Biochemist: The target is the chemotaxis protein CheC from Eubacteriales: MKNFHELNGLELDTLREIGSIGTGNAATALSGMLGGEVRITMPEVRIMGYNEAIDWIGGPEAITAGVLVRLSGEINGIMLSVQQLKFVNLVLEHLVDYKIEDYADLTDMEKSVLVEVGNIMISTFVNALSELAGITIRVTVPCFAVDMQGAILSVPMVEFGGQTDYLMTIGADFIIDQNVVPCRLLLSPDVLSLNFLLKKLGVMDA

The starting minibinder is: MDELFEKTQKEADELFKALPNYTEEQKNSFIFVFAIKYLKQFKKKGLITEEEVEANLDIIAELFKKAQ

Modelled complex:
């Protein structure tokens, strides 16, 4: 069974293009929502093990917010938007004139805003993947959690980690009025979806 | 409030011209976010009271739950 770690150069180039389109569209979406110009750095798309991904987002004990959706249709898996405090405050300041110092300070309304922003970020990537791979992907109602990053990543790890050891990360930074704000997305497909996706990526690399 | 929803839909429509390929379900997330943004702007401009803010938040939440 092929893992993302074993992708050839053409498959990786296709994933990078998906990442570039997805993050470009995410910047446009965020610009529309915030009412200001949003620039984005070149995205980095990588294949990582779960432990490496935990370290990449800041370690297992760091507290973060996560927006999680399940993917269904021609692929199945979990997609996660990691919302670090700087991103949360950027969103809250622009939309509702509010800042927090602790995630515990979030009201239910503020959580709902963050859920929908996370859903938008995830959807821009899913749309890019769907379009470039020529597949139909449906996204469930998102879940929101604040916890240690190890706990948040345990959901896809418990569900898929025994079948695949790797996940895809998409990392970029938004630049808004000289503020650099991380955008971190993770995709964990199930084993059948991994194989199907790799097949589609090979067809698309022409 | 009719004016809130009209402004929300209008701004969302402009954004969707620049961002093709969103499904109707995906567009609902944008509409929710814009509705919250405009509600806060109306409060800041003195066009609605805090009581009206809370009432409209409840309406938005109910409408969005049904759309999901």

Structural biologist: Every structure and outcome here is a computational prediction about the binding interface, not a measurement.

Biochemist: Binder F32 rests against target S112, V113 and E116, and binder K44 forms a salt bridge with target D97. How is binding affected by F32->T/K44->R?

Structural biologist: Negatively, in the prediction, and the variant has no reliable placement. Threonine probably covers less surface than the ring, though either mutation could be responsible.

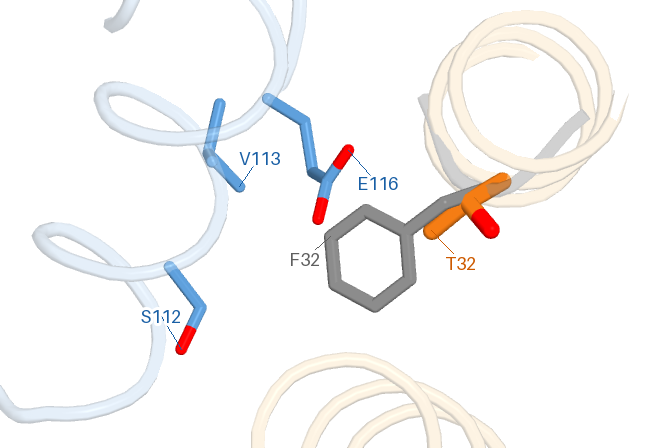
F32->T beside target S112, V113 and E116, with the old side chain gray, the new one orange and target residues blue. Throughout, dashed lines are the polar contacts of just the one model drawn; the text counts only contacts that most of the models share.

Biochemist: Binder A18 grazes target T28, while S29 hydrogen-bonds to target E116 and N119 and touches I120. Does A18->L/S29->Y make it bind better?

Structural biologist: No, predicted binding is worse, and the new contacts are uncertain. Tyrosine may be too large for serine's polar niche.

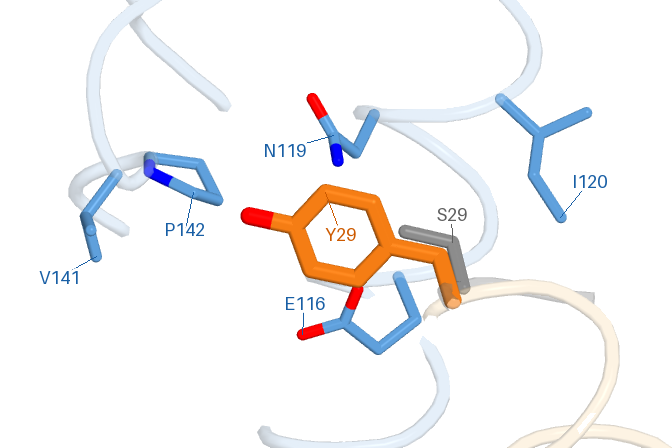
S29->Y overlaid on the baseline pose, near target E116, N119 and I120.

Biochemist: Binder loop residue Y22 brushes target A29, T124 and N127, and Q41 in helix 2 has no lasting contact. What would you anticipate from Y22->F/Q41->I?

Structural biologist: A predicted improvement, making this the baseline. F22 settles against target T124, perhaps more easily without the hydroxyl, while I41 stays off the interface. Binder K40 also trades contact with target V96 for a hydrogen bond to E93's backbone.

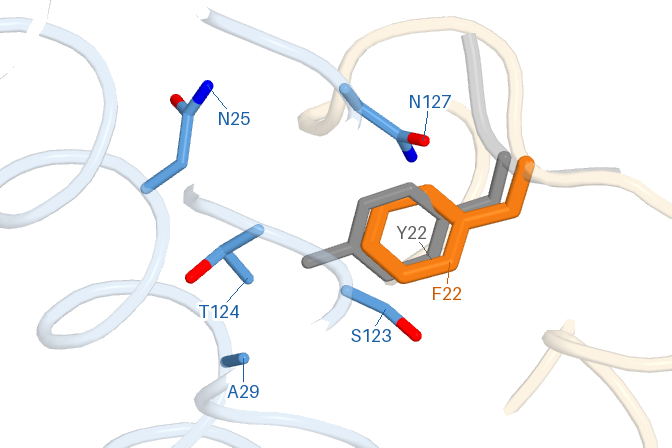
Y22->F beside target A29, T124 and N127.

Biochemist: Binder L15 and L19 lie against target T28 and A29, S29 bonds to target E116 and N119, and L57 meets target M109. How does L15->F/L19->H/S29->H/L57->M affect binding?

Structural biologist: Very negatively, with no dependable pose predicted. Histidine may crowd position 29, but changes across all three helices obscure the cause.

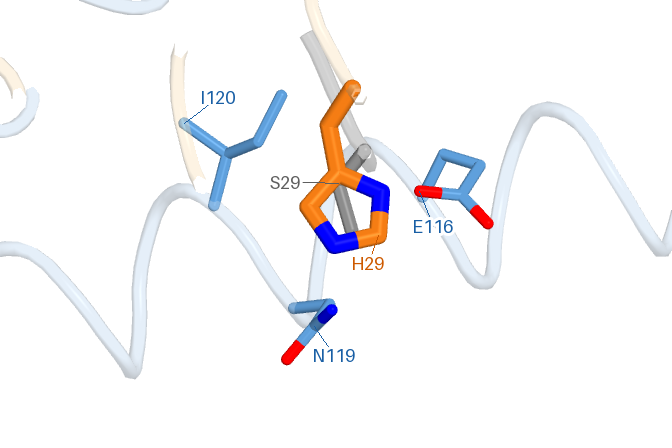
S29->H beside target E116, N119 and I120.

Biochemist: Binder F30, in helix 2, sits on target A29 and I120, while A67 in helix 3 has no stable contact. Does F30->Y/A67->L help?

Structural biologist: No, modelled binding is far worse, with no clear placement. The added hydroxyl may lack room among its present neighbours.

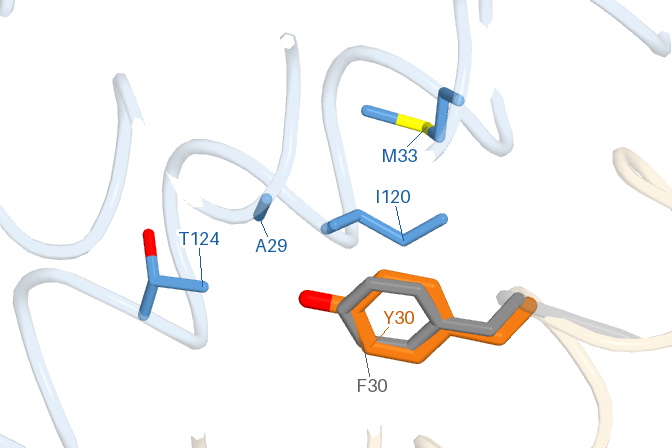
F30->Y beside target A29, M33, I120 and T124.

Biochemist: What would you expect from F30->Y/A61->L, where the second binder site is another helix 3 alanine without steady contact?

Structural biologist: A large predicted decline, again without a trustworthy pose. Suspicion falls on the shared tyrosine, although it isn't isolated.

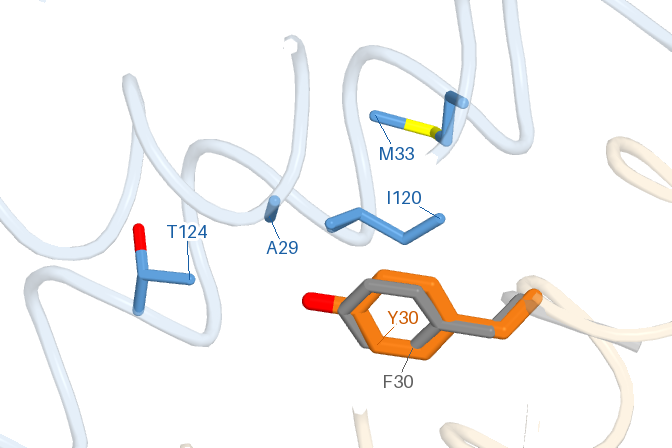
F30->Y with target A29, M33, I120 and T124.

Biochemist: Binder V53, also in helix 3, has no regular target partner either. How is binding affected by F30->Y/V53->Y?

Structural biologist: Negatively, though the computed loss is less severe. The pose remains uncertain, and the repeated losses suggest Y30 fits poorly in this baseline's surroundings.

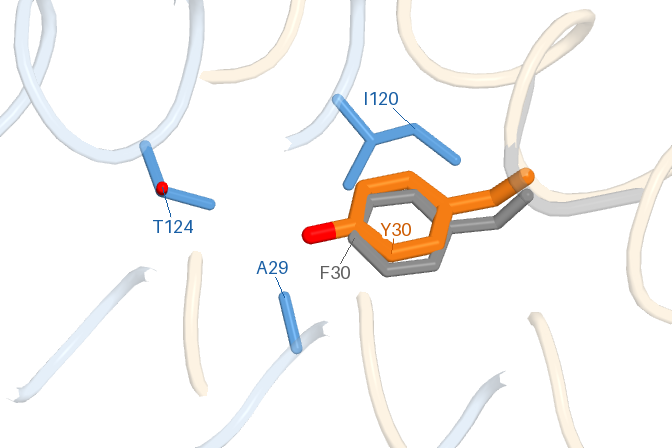
F30->Y near target A29, I120 and T124.

Biochemist: Binder L19 covers target N25, T28 and A29, and V33 nestles against target M33 and L95. Does L19->I/V33->S bind better?

Structural biologist: No, it's predicted to bind much worse, with no settled arrangement. Serine probably suits that greasy patch poorly, and isoleucine's branching could also disturb the loop.

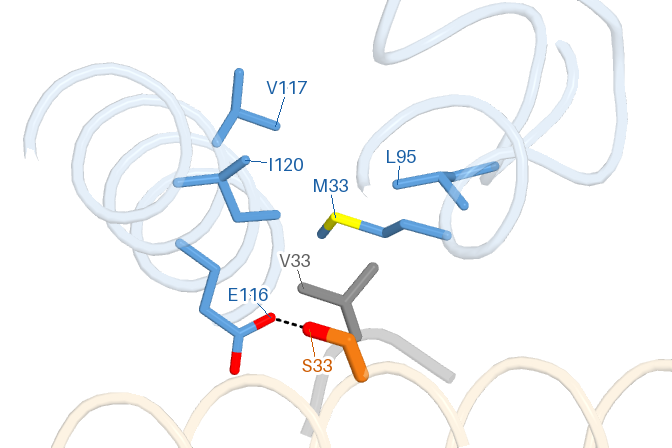
V33->S among target M33, L95, V117 and I120.

Biochemist: Binder F30 contacts target A29 and I120, and F34, one turn along, lies on target G32 and M33. What do you anticipate from F30->Y/F34->V?

Structural biologist: A large predicted improvement, and a new baseline. Y30 now lies across target A29, G32 and M33, while V34 only skims the last two. Binder V33 gains target V117 but loses L95. Since tyrosine fares badly in the variants retaining F34, I infer that the smaller valine frees the space it needs.

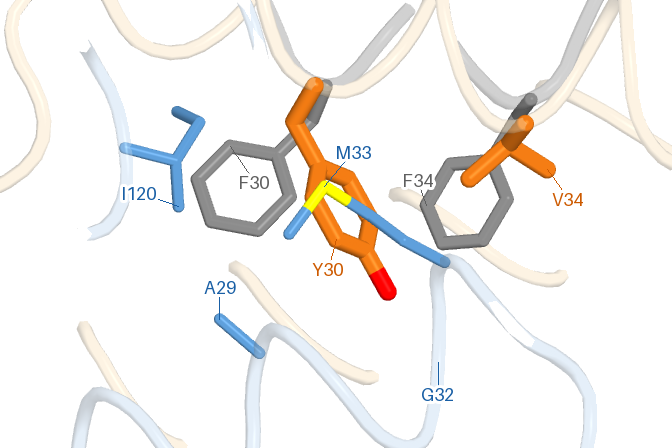
F30->Y/F34->V beside target A29, G32, M33 and I120.

Biochemist: Binder S29 still bonds to target E116 and N119, and K66 in helix 3 forms a salt bridge with that glutamate. What does S29->L/K66->H do to binding?

Structural biologist: It lowers predicted binding sharply, leaving the contacts unresolved. Leucine cannot supply serine's hydrogen bonds, and mostly neutral histidine likely weakens the charge pairing.

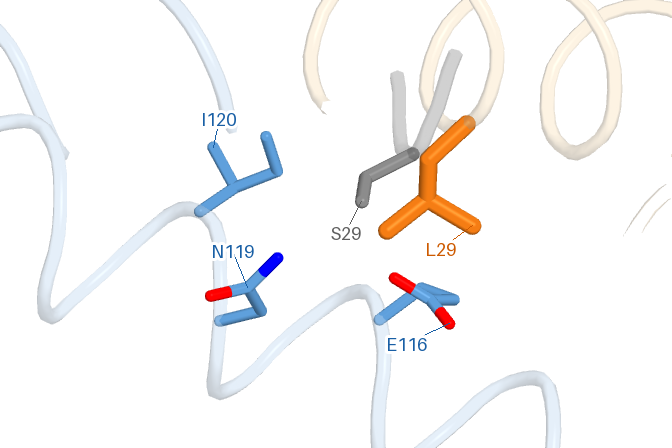
S29->L overlaid on the baseline pose, near target E116, N119 and I120.

Biochemist: Does S29->D/L57->R improve binding? It replaces that same serine and the binder leucine resting on target M109.

Structural biologist: No, computed binding falls steeply, and no convincing pose emerges. Aspartate may repel target E116, while arginine puts charge at a hydrophobic contact.

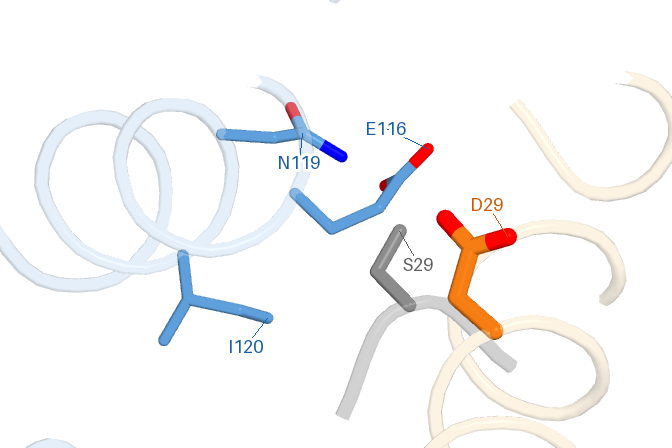
S29->D superimposed on the baseline pose, beside target E116, N119 and I120.

Biochemist: Binder L15 touches target T28 and A29, A18 has no steady partner, and A61 grazes target M109. Binder K37 bonds to target G32's backbone and leans on L95. What would you expect from L15->I/A18->K/K37->R/A61->L?

Structural biologist: A predicted improvement, which becomes the baseline. R37 hydrogen-bonds to the backbone of target G32 and M33 and lies along M33, L34, G35 and L95. I15 meets target G32, K18 reaches target T28, and L61 makes no consistent contact. Arginine's broad array of donors plausibly suits exposed backbone carbonyls, but it can't take sole credit.

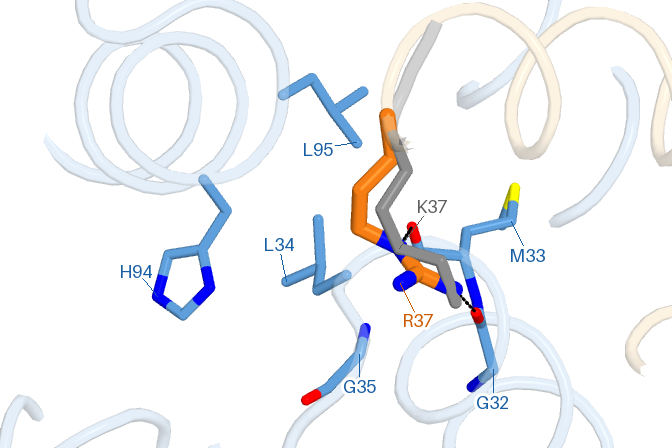
K37->R beside target G32, M33, L34, G35 and L95.

Biochemist: In binder helix 2, E25 just reaches target V139, and I36 presses on target V113. How is binding affected by E25->Q/I36->V?

Structural biologist: It isn't, really, in the prediction, so the baseline stays. Q25 has no lasting contact and V36 still meets target V113, suggesting the shorter hydrophobic side chain suffices.

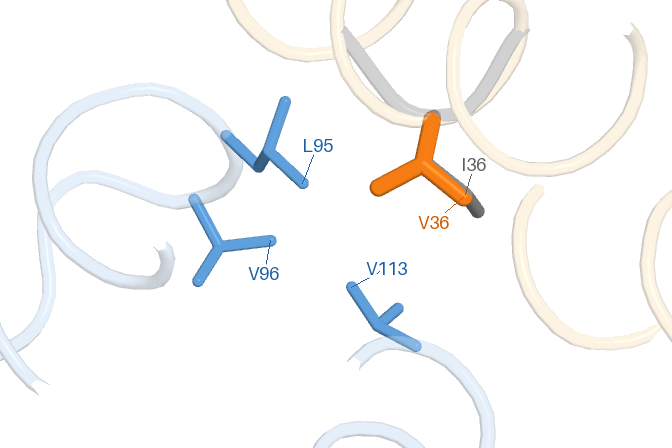
I36->V near target L95, V96 and V113.

Biochemist: Binder F22 touches target I120 and T124, and Y30 now bonds to the backbone of target A29 and M33. Binder I36 meets target V113, while loop residue L47 has no firm contact. Does F22->Y/Y30->F/I36->V/L47->I bind better?

Structural biologist: No, modelled binding is worse. Y22 gains a hydrogen bond to target T124 and V36 keeps its contact, but F30 loses the backbone bonds and its contact with target I120. The missing hydroxyl at 30 is a likely contributor, though reverting position 22 may matter too.

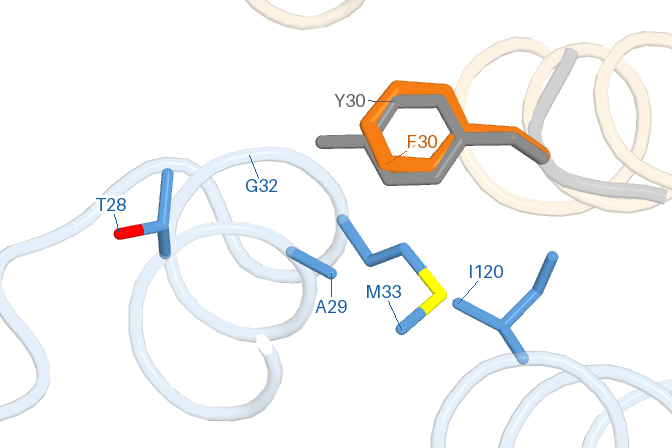
Y30->F beside target A29, G32, M33 and I120.

Biochemist: Binder loop residue N21 touches target N127, bonds to it through the backbone, and also hydrogen-bonds to target E131. Binder V53 stays off the interface. What do you anticipate from N21->G/V53->Y?

Structural biologist: Essentially no predicted change, so the baseline stands. G21 keeps the backbone bond, and Y53 brushes target V96. The bond to target E131 therefore looks dispensable.

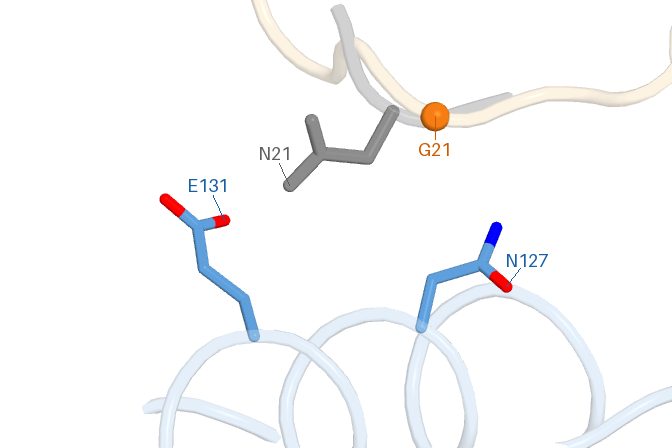
N21->G beside target N127 and E131.

Biochemist: How does N21->G/Y30->F/I36->V/R37->K affect binding? Binder N21 and I36 contact target N127 and V113 respectively, while Y30 and R37 hold the target backbone around M33.

Structural biologist: Very negatively, by prediction. G21 keeps its backbone bond and V36 its contact. F30 still covers the same patch and K37 touches target L95, but neither bonds to the target backbone. Because the mutations at 21 and 36 are tolerated in other variants, those lost bonds are the likeliest explanation.

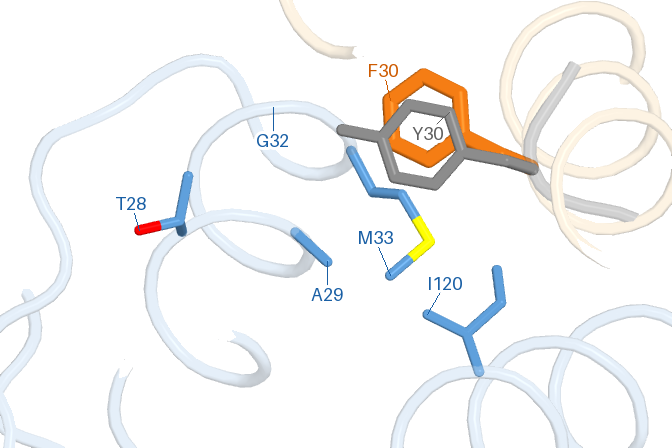
Y30->F with target T28, A29, G32, M33 and I120.

Biochemist: Binder E11 skims target G32, and V33 sits among target M33, L95, E116 and V117. Binder S29 and R37 make the hydrogen bonds we've discussed. Does E11->Y/S29->Y/V33->N/R37->L help?

Structural biologist: No, predicted binding is far worse, and the placement is unreliable. It probably combines crowding at 29, a polar group in a greasy patch at 33, and lost donors at 37.

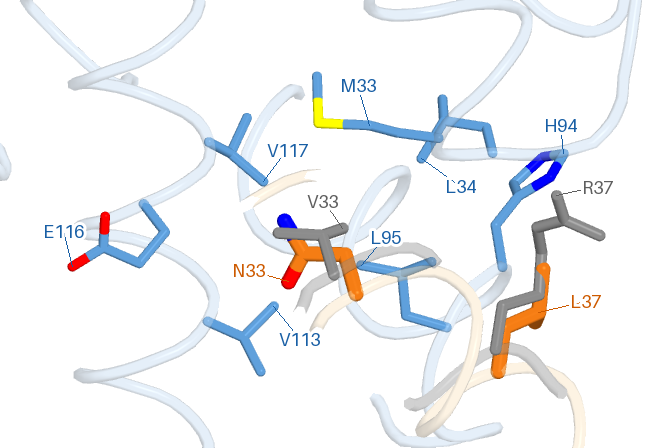
V33->N/R37->L overlaid on the baseline pose, near target M33, L34, L95 and V117.

Biochemist: Which design comes out best overall?

Structural biologist: The one carrying L15->I/A18->K/Y22->F/F30->Y/F34->V/K37->R/Q41->I/A61->L. It is predicted to bind far better than the start, and its interface is modelled with confidence.

Its sequence is: MDELFEKTQKEADEIFKKLPNFTEEQKNSYIFVVAIRYLKIFKKKGLITEEEVEANLDIILELFKKAQ

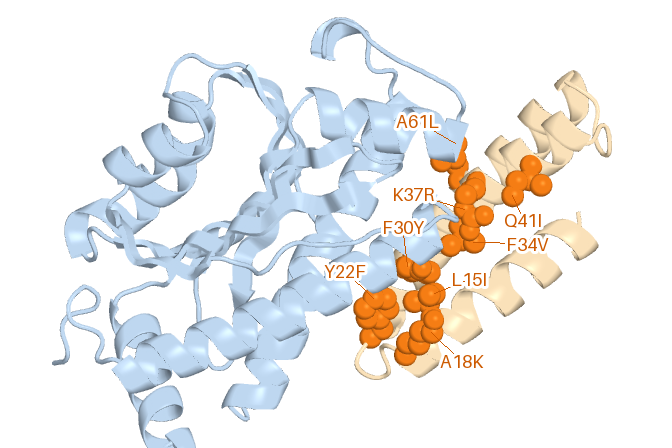
The final complex, with the target pale blue, the binder pale orange and side chains that differ from the start as orange spheres.

Biochemist: So what does this target want from a binder?

Structural biologist: The predictions favor an interface carried by binder helix 2, with hydrophobic contacts flanked by hydrogen bonds. Tyrosine at 30 and arginine at 37 engage the target backbone at A29, G32 and M33, and the tyrosine appears to need a smaller neighbour, such as valine, at 34. Binder F32, V33 and either isoleucine or valine at 36 cover the patch around target M33, L95, V113 and V117. A small polar serine at 29 suits target E116 and N119.

Around that core, the favored design places F22 on target I120 and T124, L19 by target T28, and L57 on target M109. Binder Q26 bonds to target S123 and N127, and K44 pairs with target D97. Binder side chains at 21 and 25 seem more forgiving.

The predictions argue against bulk or negative charge at 29, polar residues at 32 or 33, Y30 alongside F34, and giving up the backbone hydrogen bonds from 30 and 37. Because the mutations come in groups, each of these preferences remains an inference.